Redesigning a minibinder for citrate lyase subunit beta

The target is citrate lyase subunit beta from Gammaproteobacteria.

Target sequence: MINLHIHPALLFTPGNKPSLFQKAREVEASAIIIDLEDSVPKSEKQLARDNAVHYLSKKDSNTTANIIRINHLTSNEGLKDILAITTVKLQIDAVLYPKTESPNDIQQLNELLSQTYEDLAIIALIETANGTINIHNIVKNSPQKLQALMFGAADYANELNCDNSINALSSARSKIVEASATKNLACYDSPYFDFNNEDGLLKELNTVKAMGFNGKAAIHPKQISAIKSSFKPTQEEYEKAEKIVEIYNNSKGKACQYQGEMIDVPVYSKAKQIITIFNKLN

Starting binder, a 70-residue minibinder: SSDSEDNIELDVDLDAIRENFRYARRELGFDQKEMIDLFRATRKELGLGPKHLSNIASVLEVLIDVLEEN

The predicted pose of the binder on its target:
């Protein structure tokens, strides 16, 4: 099963525009998200399915993971997506499931996929008020194949009739991060839609990193470098983490500190995680 | 690549499955989530598993056809 904690930058790519699929590899996105859902008009969903199957049939080695966003299973388009990706085994690392509102949503999806795929991860897209209200139940009672949560800010704000600002949506973001932490799930923020505004993207990245997100979706290849850099531990953070681990290991369970701050089990565990992520990303 | 050689095709009565799905949809009023559960139960009753992907696909096609009917 893919480790989504080391895949911070996920590039949404419309499934009906296959000429863009290679761009995710060129900009070294952590994953491509081939979209069959909201970026694809209903009249082109079969074309998008065919394009996705063709691309995902290729057995090549590359570092960009393959994610597919399917349509919701309460729609026939979602069942056609399942048919397309389960008839033969494809090179898919994860499925992104839109409008997740219950553990049963994930259970049904998992059981439709499990005959073809043994180790396929599921990412739950939380983008409705019901999904946010039910989020702890979703994480607690979903199958182990649920490996990440993603926030869908645009759909969420539209349902609430509020704006898409960081302040207006801060409560939803905090709930999603909190829920993800209970099972050590990866946690992805929504895309920044003003893709010509790099300063705005950097501000949002700093905020959502501080909130506890592990990565972010992108809607344009130019956003990938900034997203990867924001979620990558700095050399300074890595060196601090190495020092914390060294001091803790040498303490042999006695009280210890670094720079006036106590090193306890949570601080030690976080430092070890930082070292692991740094070494995987560098 | 010979992954298709692992696929076993059983003889399943797709017409009977279609009529059962129609009955559940039209007469019992199953919504789409309940119809998906019926598909899963049908797959299990027929003994369809990882070696029967073509049978599973055929039954899923029947489900989609029934759901697209008026």
């Amino acid at each position: 099963m893919i480790n989504l904690h080391i895949h911070p930058a996920l590039l949404f790519t419309p499934g009906n525009k296959p000429s863009l699929f290679q761009k995710a590899r060129e900009v070294e996105a952590s994953a491509i998200i081939i979209d069959l859902e909201d970026s694809v008009p209903k009249s082109e969903k079969q074309l998008a399915r065919d394009n996705a199957v063709h691309y995902l049939s290729k057995k090549d080695s590359n570092t960009t993971a393959n994610i597919i966003r399917i349509n919701h299973l309460t729609s026939n388009e979602g069942l056609k997506d399942i048919l397309a990706i389960t008839t033969v085994k494809l090179q898919i690392d994860a499925v992104l499931y839109p409008k997740t509102e219950s553990p049963n949503d994930i259970q049904q999806l998992n059981e439709l996929l499990s005959q073809t795929y043994e180790d396929l991860a599921i990412i739950a897209l939380i983008e409705t008020a019901n999904g946010t209200i039910n989020i702890h139940n979703i994480v607690k009672n979903s199958p182990q194949k649920l490996q990440a949560l993603m926030f869908g800010a645009a759909d969420y704000a539209n349902e609430l009739n509020c704006d898409n600002s960081i302040n207006a949506l801060s409560s939803a973001r905090s709930k999603i991060v909190e829920a993800s932490a209970t099972k050590n799930l990866a946690c992805y923020d929504s895309p920044y839609f003003d893709f010509n505004n790099e300063d705005g993207l950097l501000k949002e990245l700093n905020t959502v990193k501080a909130m506890g997100f592990n990565g972010k979706a992108a809607i344009h290849p130019k956003q990938i470098s900034a997203i990867k850099s924001s979620f990558k531990p700095t050399q300074e953070e890595y060196e601090k983490a190495e020092k914390i681990v060294e001091i803790y290991n040498n303490s042999k369970g006695k009280a210890c500190q670094y720079q006036g701050e106590m090193i306890d089990v949570p601080v030690y565990s976080k430092a070890k995680q930082i070292i692991t992520i740094f070494n995987k990303l560098n | 690549s010979s992954d298709s050689e692992d696929n076993i095709e059983l003889d399943v009565d797709l017409d009977a499955i279609r009529e059962n799905f129609r009955y559940a949809r039209r007469e019992l009023g199953f919504d789409q989530k309940e119809m998906i559960d019926l598909f899963r139960a049908t797959r299990k009753e027929l003994g369809l598993g990882p070696k029967h992907l073509s049978n599973i696909a055929s039954v899923l096609e029947v489900l989609i056809d029934v759901l697209e009917e008026n």

All structures and outcomes here are computed, and none has been confirmed by experiment.

The first variant is E68A, and its predicted affinity is severely compromised. E68, on the binder's third helix, forms a salt bridge with the target's K80. Alanine has neither the charge nor the reach to do so, and only grazes target N76. Binder Q32 also loses its hydrogen bond to the backbone of target T74. The missing charge pair is the likeliest cause, and the starting binder remains the working design.

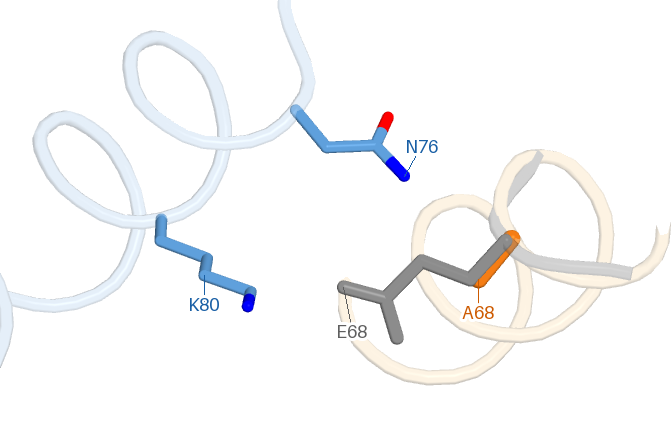
E68A near target N76 and K80, with the old side chain in gray, the new one in orange and target residues in blue. Here and below, any dashes link polar atoms that lie close in one sampled model; only those that persist from model to model count as bonds in the text.

A57W + E68I is a large predicted loss for binding. Binder A57, also on helix 3, lightly touches target L83 and T87. The variant cannot be placed reliably on the target, so its contacts are unknown. Tryptophan may be too bulky here, but isoleucine cannot pair with target K80, and that alone could be costly. Both mutations are dropped.

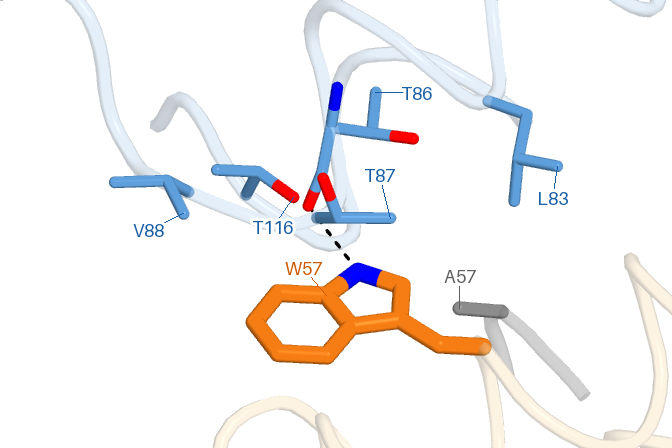
A57W with target L83, T86, T87, V88 and T116.

Set against the working design, D37Q + L60M is predicted to bind less well. D37, on binder helix 2, hydrogen-bonds to target Q108, which the longer glutamine only brushes. On helix 3, methionine keeps leucine's contacts with target I82 and L83. Elsewhere, binder K33 loses its salt bridge to target D105, and Q32 its bond to T74. The lost polar contacts may matter, but the blame cannot be divided, and neither mutation is kept.

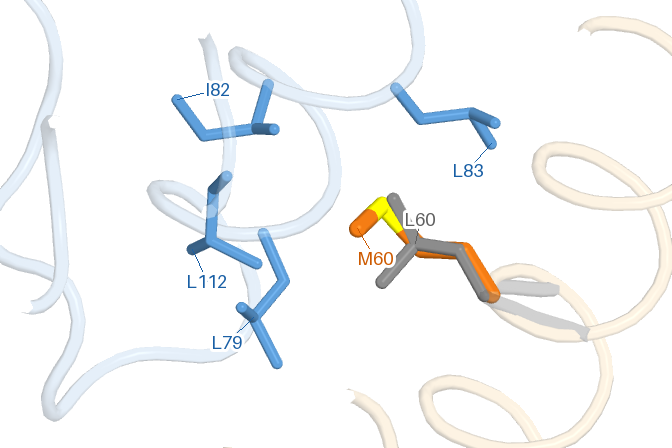
L60M with target L79, I82, L83 and L112.

My read on the prediction for I64Y + E68Q: probably a large loss in affinity. Binder I64 nestles against target L79, K80 and L83, one helical turn from the E68 salt bridge. No dependable complex emerges for the variant. Tyrosine could crowd a spot suited to a compact side chain, while glutamine resembles glutamate but lacks its charge. The working design stands.

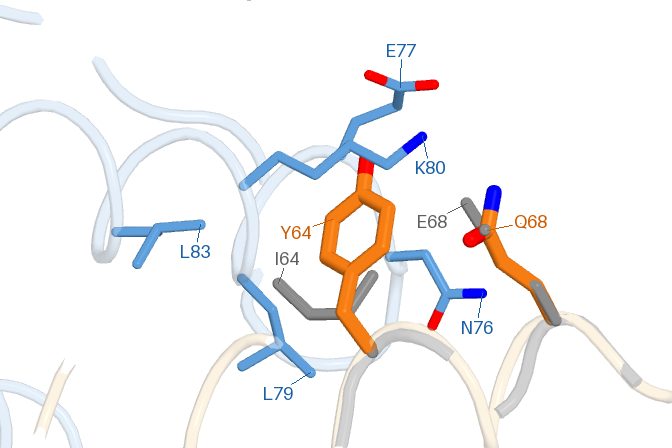
I64Y + E68Q laid onto the earlier design's pose, with target N76, E77, L79, K80 and L83.

Carrying Q32H + I36H, the binder is badly impaired in predicted binding. Both positions lie on helix 2. Q32 hydrogen-bonds to the backbone of the target loop L73, T74 and S75, while I36 rests against target L73, L79 and L112. The variant's placement is uncertain, but a rigid ring may not reproduce glutamine's bonds, and polar histidine seems a poor partner for leucines. The pair is discarded.

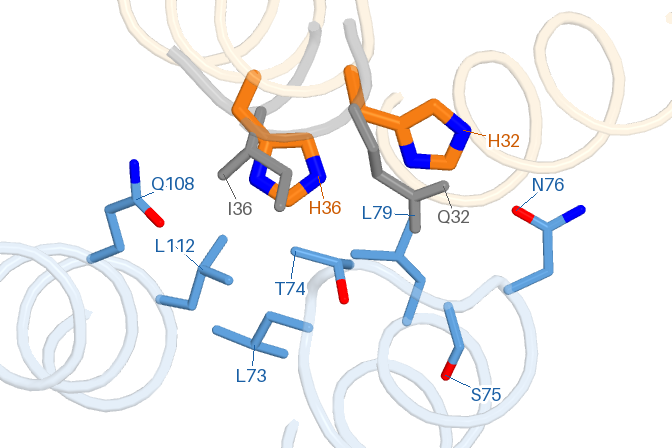
Q32H + I36H with target L73, T74, S75, N76, L79, Q108 and L112.

As a result of L60Y, predicted affinity falls sharply. Binder L60 sits against target I82 and L83, and with tyrosine in its place there is no credible binding arrangement. Since this is the only mutation, the position itself is evidently sensitive, perhaps lacking room for a ring and its hydroxyl. Leucine stays.

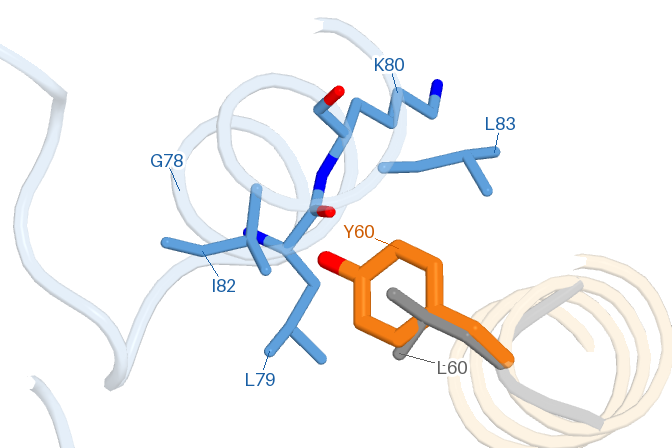
L60Y laid onto the earlier design's pose, with target G78, L79, K80, I82 and L83.

For D37N + R43I, predicted affinity is improved. Asparagine only skims target Q108, where aspartate made a hydrogen bond. R43, on binder helix 2, bonded to the backbone of target E111 and leaned on Q115, whereas isoleucine finds no lasting partner. Binder R40 gains contact with target L112, and A57 settles against T87. Meanwhile, binder Q32 loses its bond to T74, K33 its contact with T74, and I36 its contact with L73. The helices may be seated a little differently, but the contacts do not clearly explain the gain. Both mutations enter the working design.

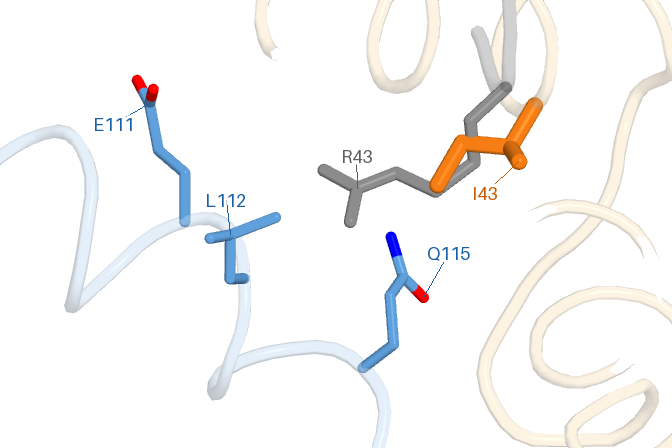
R43I with target E111, L112 and Q115.

I17V is binding-neutral in the prediction. The position is on binder helix 1, and neither side chain has steady contact with the target, which probably explains why trimming it matters little. Binder R40 loses its contact with target L112 at no apparent cost. The working design keeps I17.

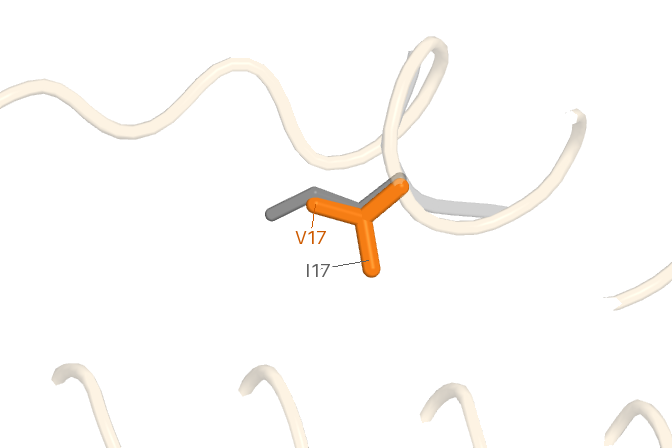
I17V, with no target residue close enough to be drawn.

Compared with the working design, N20R + K33S shows superior predicted binding. Position 20, on binder helix 1, makes no sustained target contact with either side chain. On helix 2, K33 by now only grazes target N104 and Q108, whereas S33 hydrogen-bonds to Q108 through both its side chain and the backbone. A short polar residue plausibly suits this close approach better than a long, flexible one, although N20R could contribute indirectly. Both are carried forward.

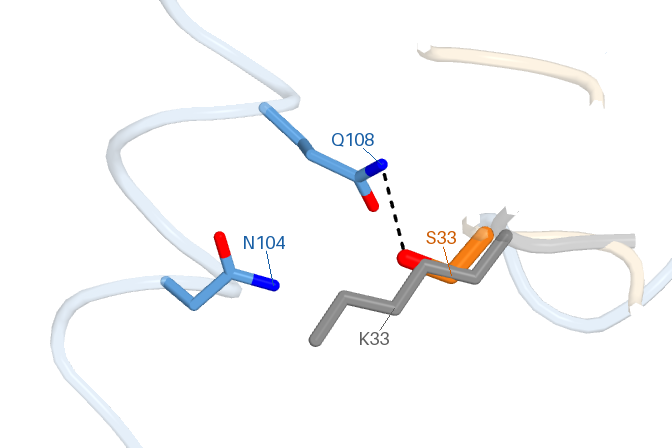
K33S with target N104 and Q108.

For S2K + A57E, my read is a probable steep drop in modelled affinity. Position 2, in the loop at the binder's start, has no steady target contact before or after. A57 rests on target T87, and glutamate reaches L83 as well, putting a charge beside a hydrophobic side chain. Binder L53 loses contact with target T116, and L60 with I82. The larger residue may be levering helix 3 away, though it is not tested alone. Neither mutation is adopted.

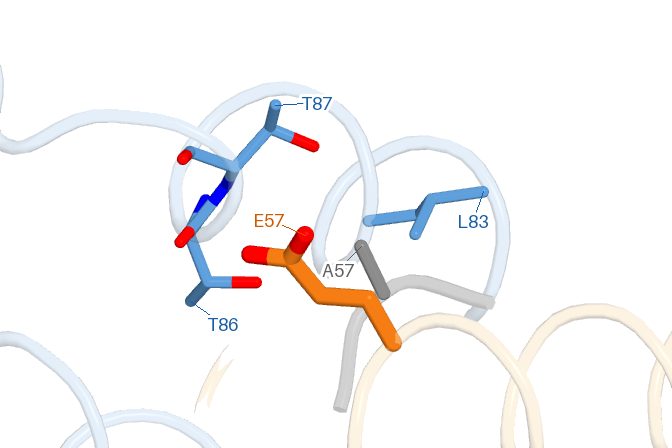
A57E with target L83, T86 and T87.

With N37K + I64M, the binder is greatly impaired in predicted binding. In the working design, binder N37 now hydrogen-bonds to target Q108, and I64 still lies against L79, K80 and L83. The variant has no trustworthy placement. Lysine may be too long for that bond, and flexible methionine may fill the space less well than branched isoleucine. Both are set aside.

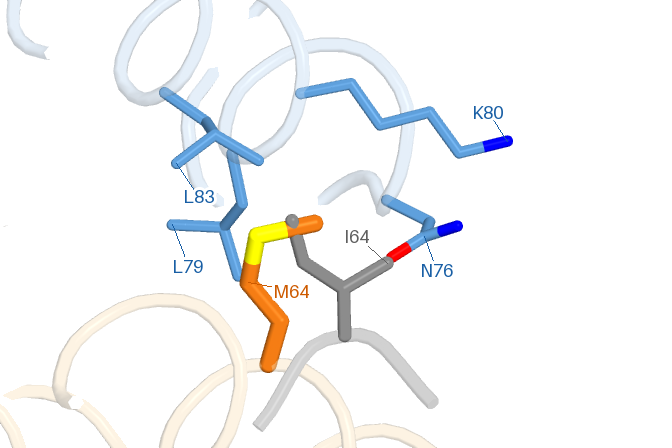
I64M with target N76, L79, K80 and L83.

As a result of L48V + L60N, expected affinity decreases steeply. L48, in a binder loop, has only a glancing contact with target Q115, while L60 covers I82 and L83. Again, no convincing complex forms. Asparagine is the stronger suspect, since it would offer a polar amide to a greasy surface, but valine cannot be cleared. The working design is unchanged.

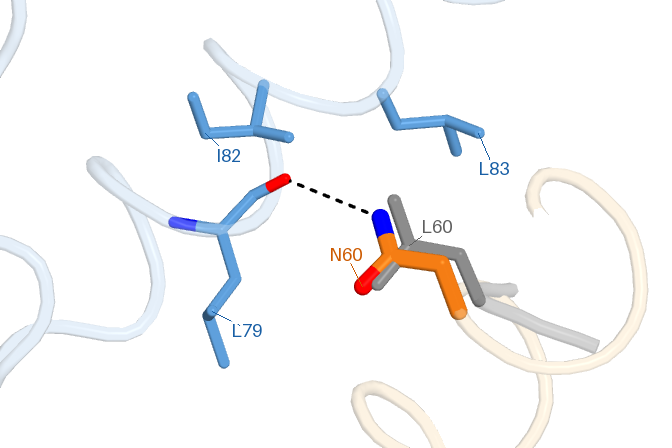
L60N with target L79, I82 and L83.

Predicted affinity for I36M + I56R is heavily compromised. Binder I36 contacts target L79, Q108 and L112, and methionine shifts to L73 and L79. On helix 3, arginine keeps I56's contact with target Q115 and adds hydrogen bonds to its backbone and to T116. However, binder S33 loses its backbone bond with target Q108, R40 its contact with L112, and L53 its contact with Q115. The new bonds apparently cannot make up for the disturbed fit, and the pair is dropped.

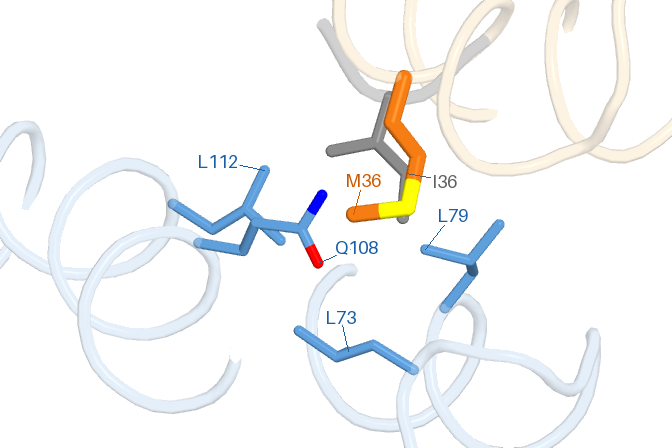
I36M with target L73, L79, Q108 and L112.

R40L is a predicted gain for binding. In the starting binder, this helix 2 arginine formed a salt bridge with target E111, but in the working design it simply lies against E111 and L112. Leucine keeps those contacts, and binder I43 now meets target Q115. With the charge pair already gone, a compact hydrophobic side chain probably suits this surface better. The mutation is kept.

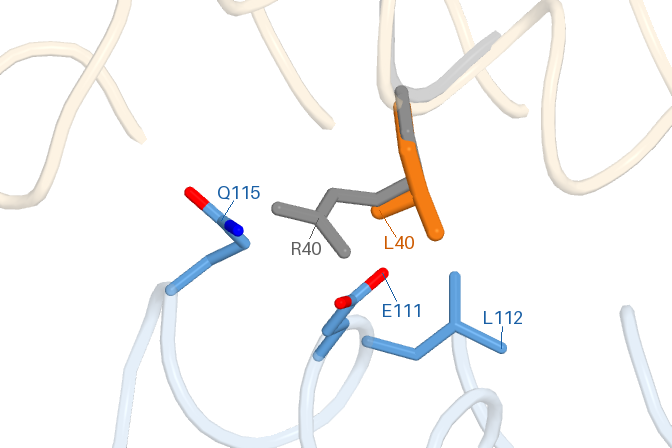
R40L with target E111, L112 and Q115.

The best design therefore carries N20R + K33S + D37N + R40L + R43I. It has a confidently modelled interface and is predicted to bind far better than the starting binder.

Final sequence: SSDSEDNIELDVDLDAIRERFRYARRELGFDQSEMINLFLATIKELGLGPKHLSNIASVLEVLIDVLEEN

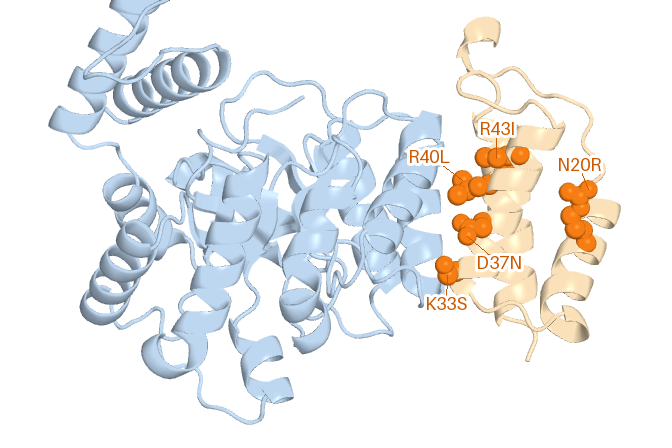
The final complex, with the target in pale blue, the binder in pale orange and side chains that differ from the start as orange spheres.

The predictions favor a binder that covers the target's L79, I82, L83 and L112 with hydrophobic side chains from helices 2 and 3. Binder I36, F39, L40, L60 and I64 form this core, while I43, L53 and I56 extend it to target Q115, and a small A57 fits against T87. Around it, they favor binder Q32 for the backbone of the target's L73 to S75 loop, short polar S33 and N37 for target Q108, and a negative charge at binder position 68 for target K80.

The clearest things to avoid, each tested alone, are swapping E68 for alanine and putting tyrosine at position 60. Paired mutations also suggest caution with bulky or polar replacements at binder positions 36, 56, 57, 60 and 64, and even with methionine in the core. On this target, the predictions appear to reward a snug hydrophobic fit with well-placed polar contacts at its edge.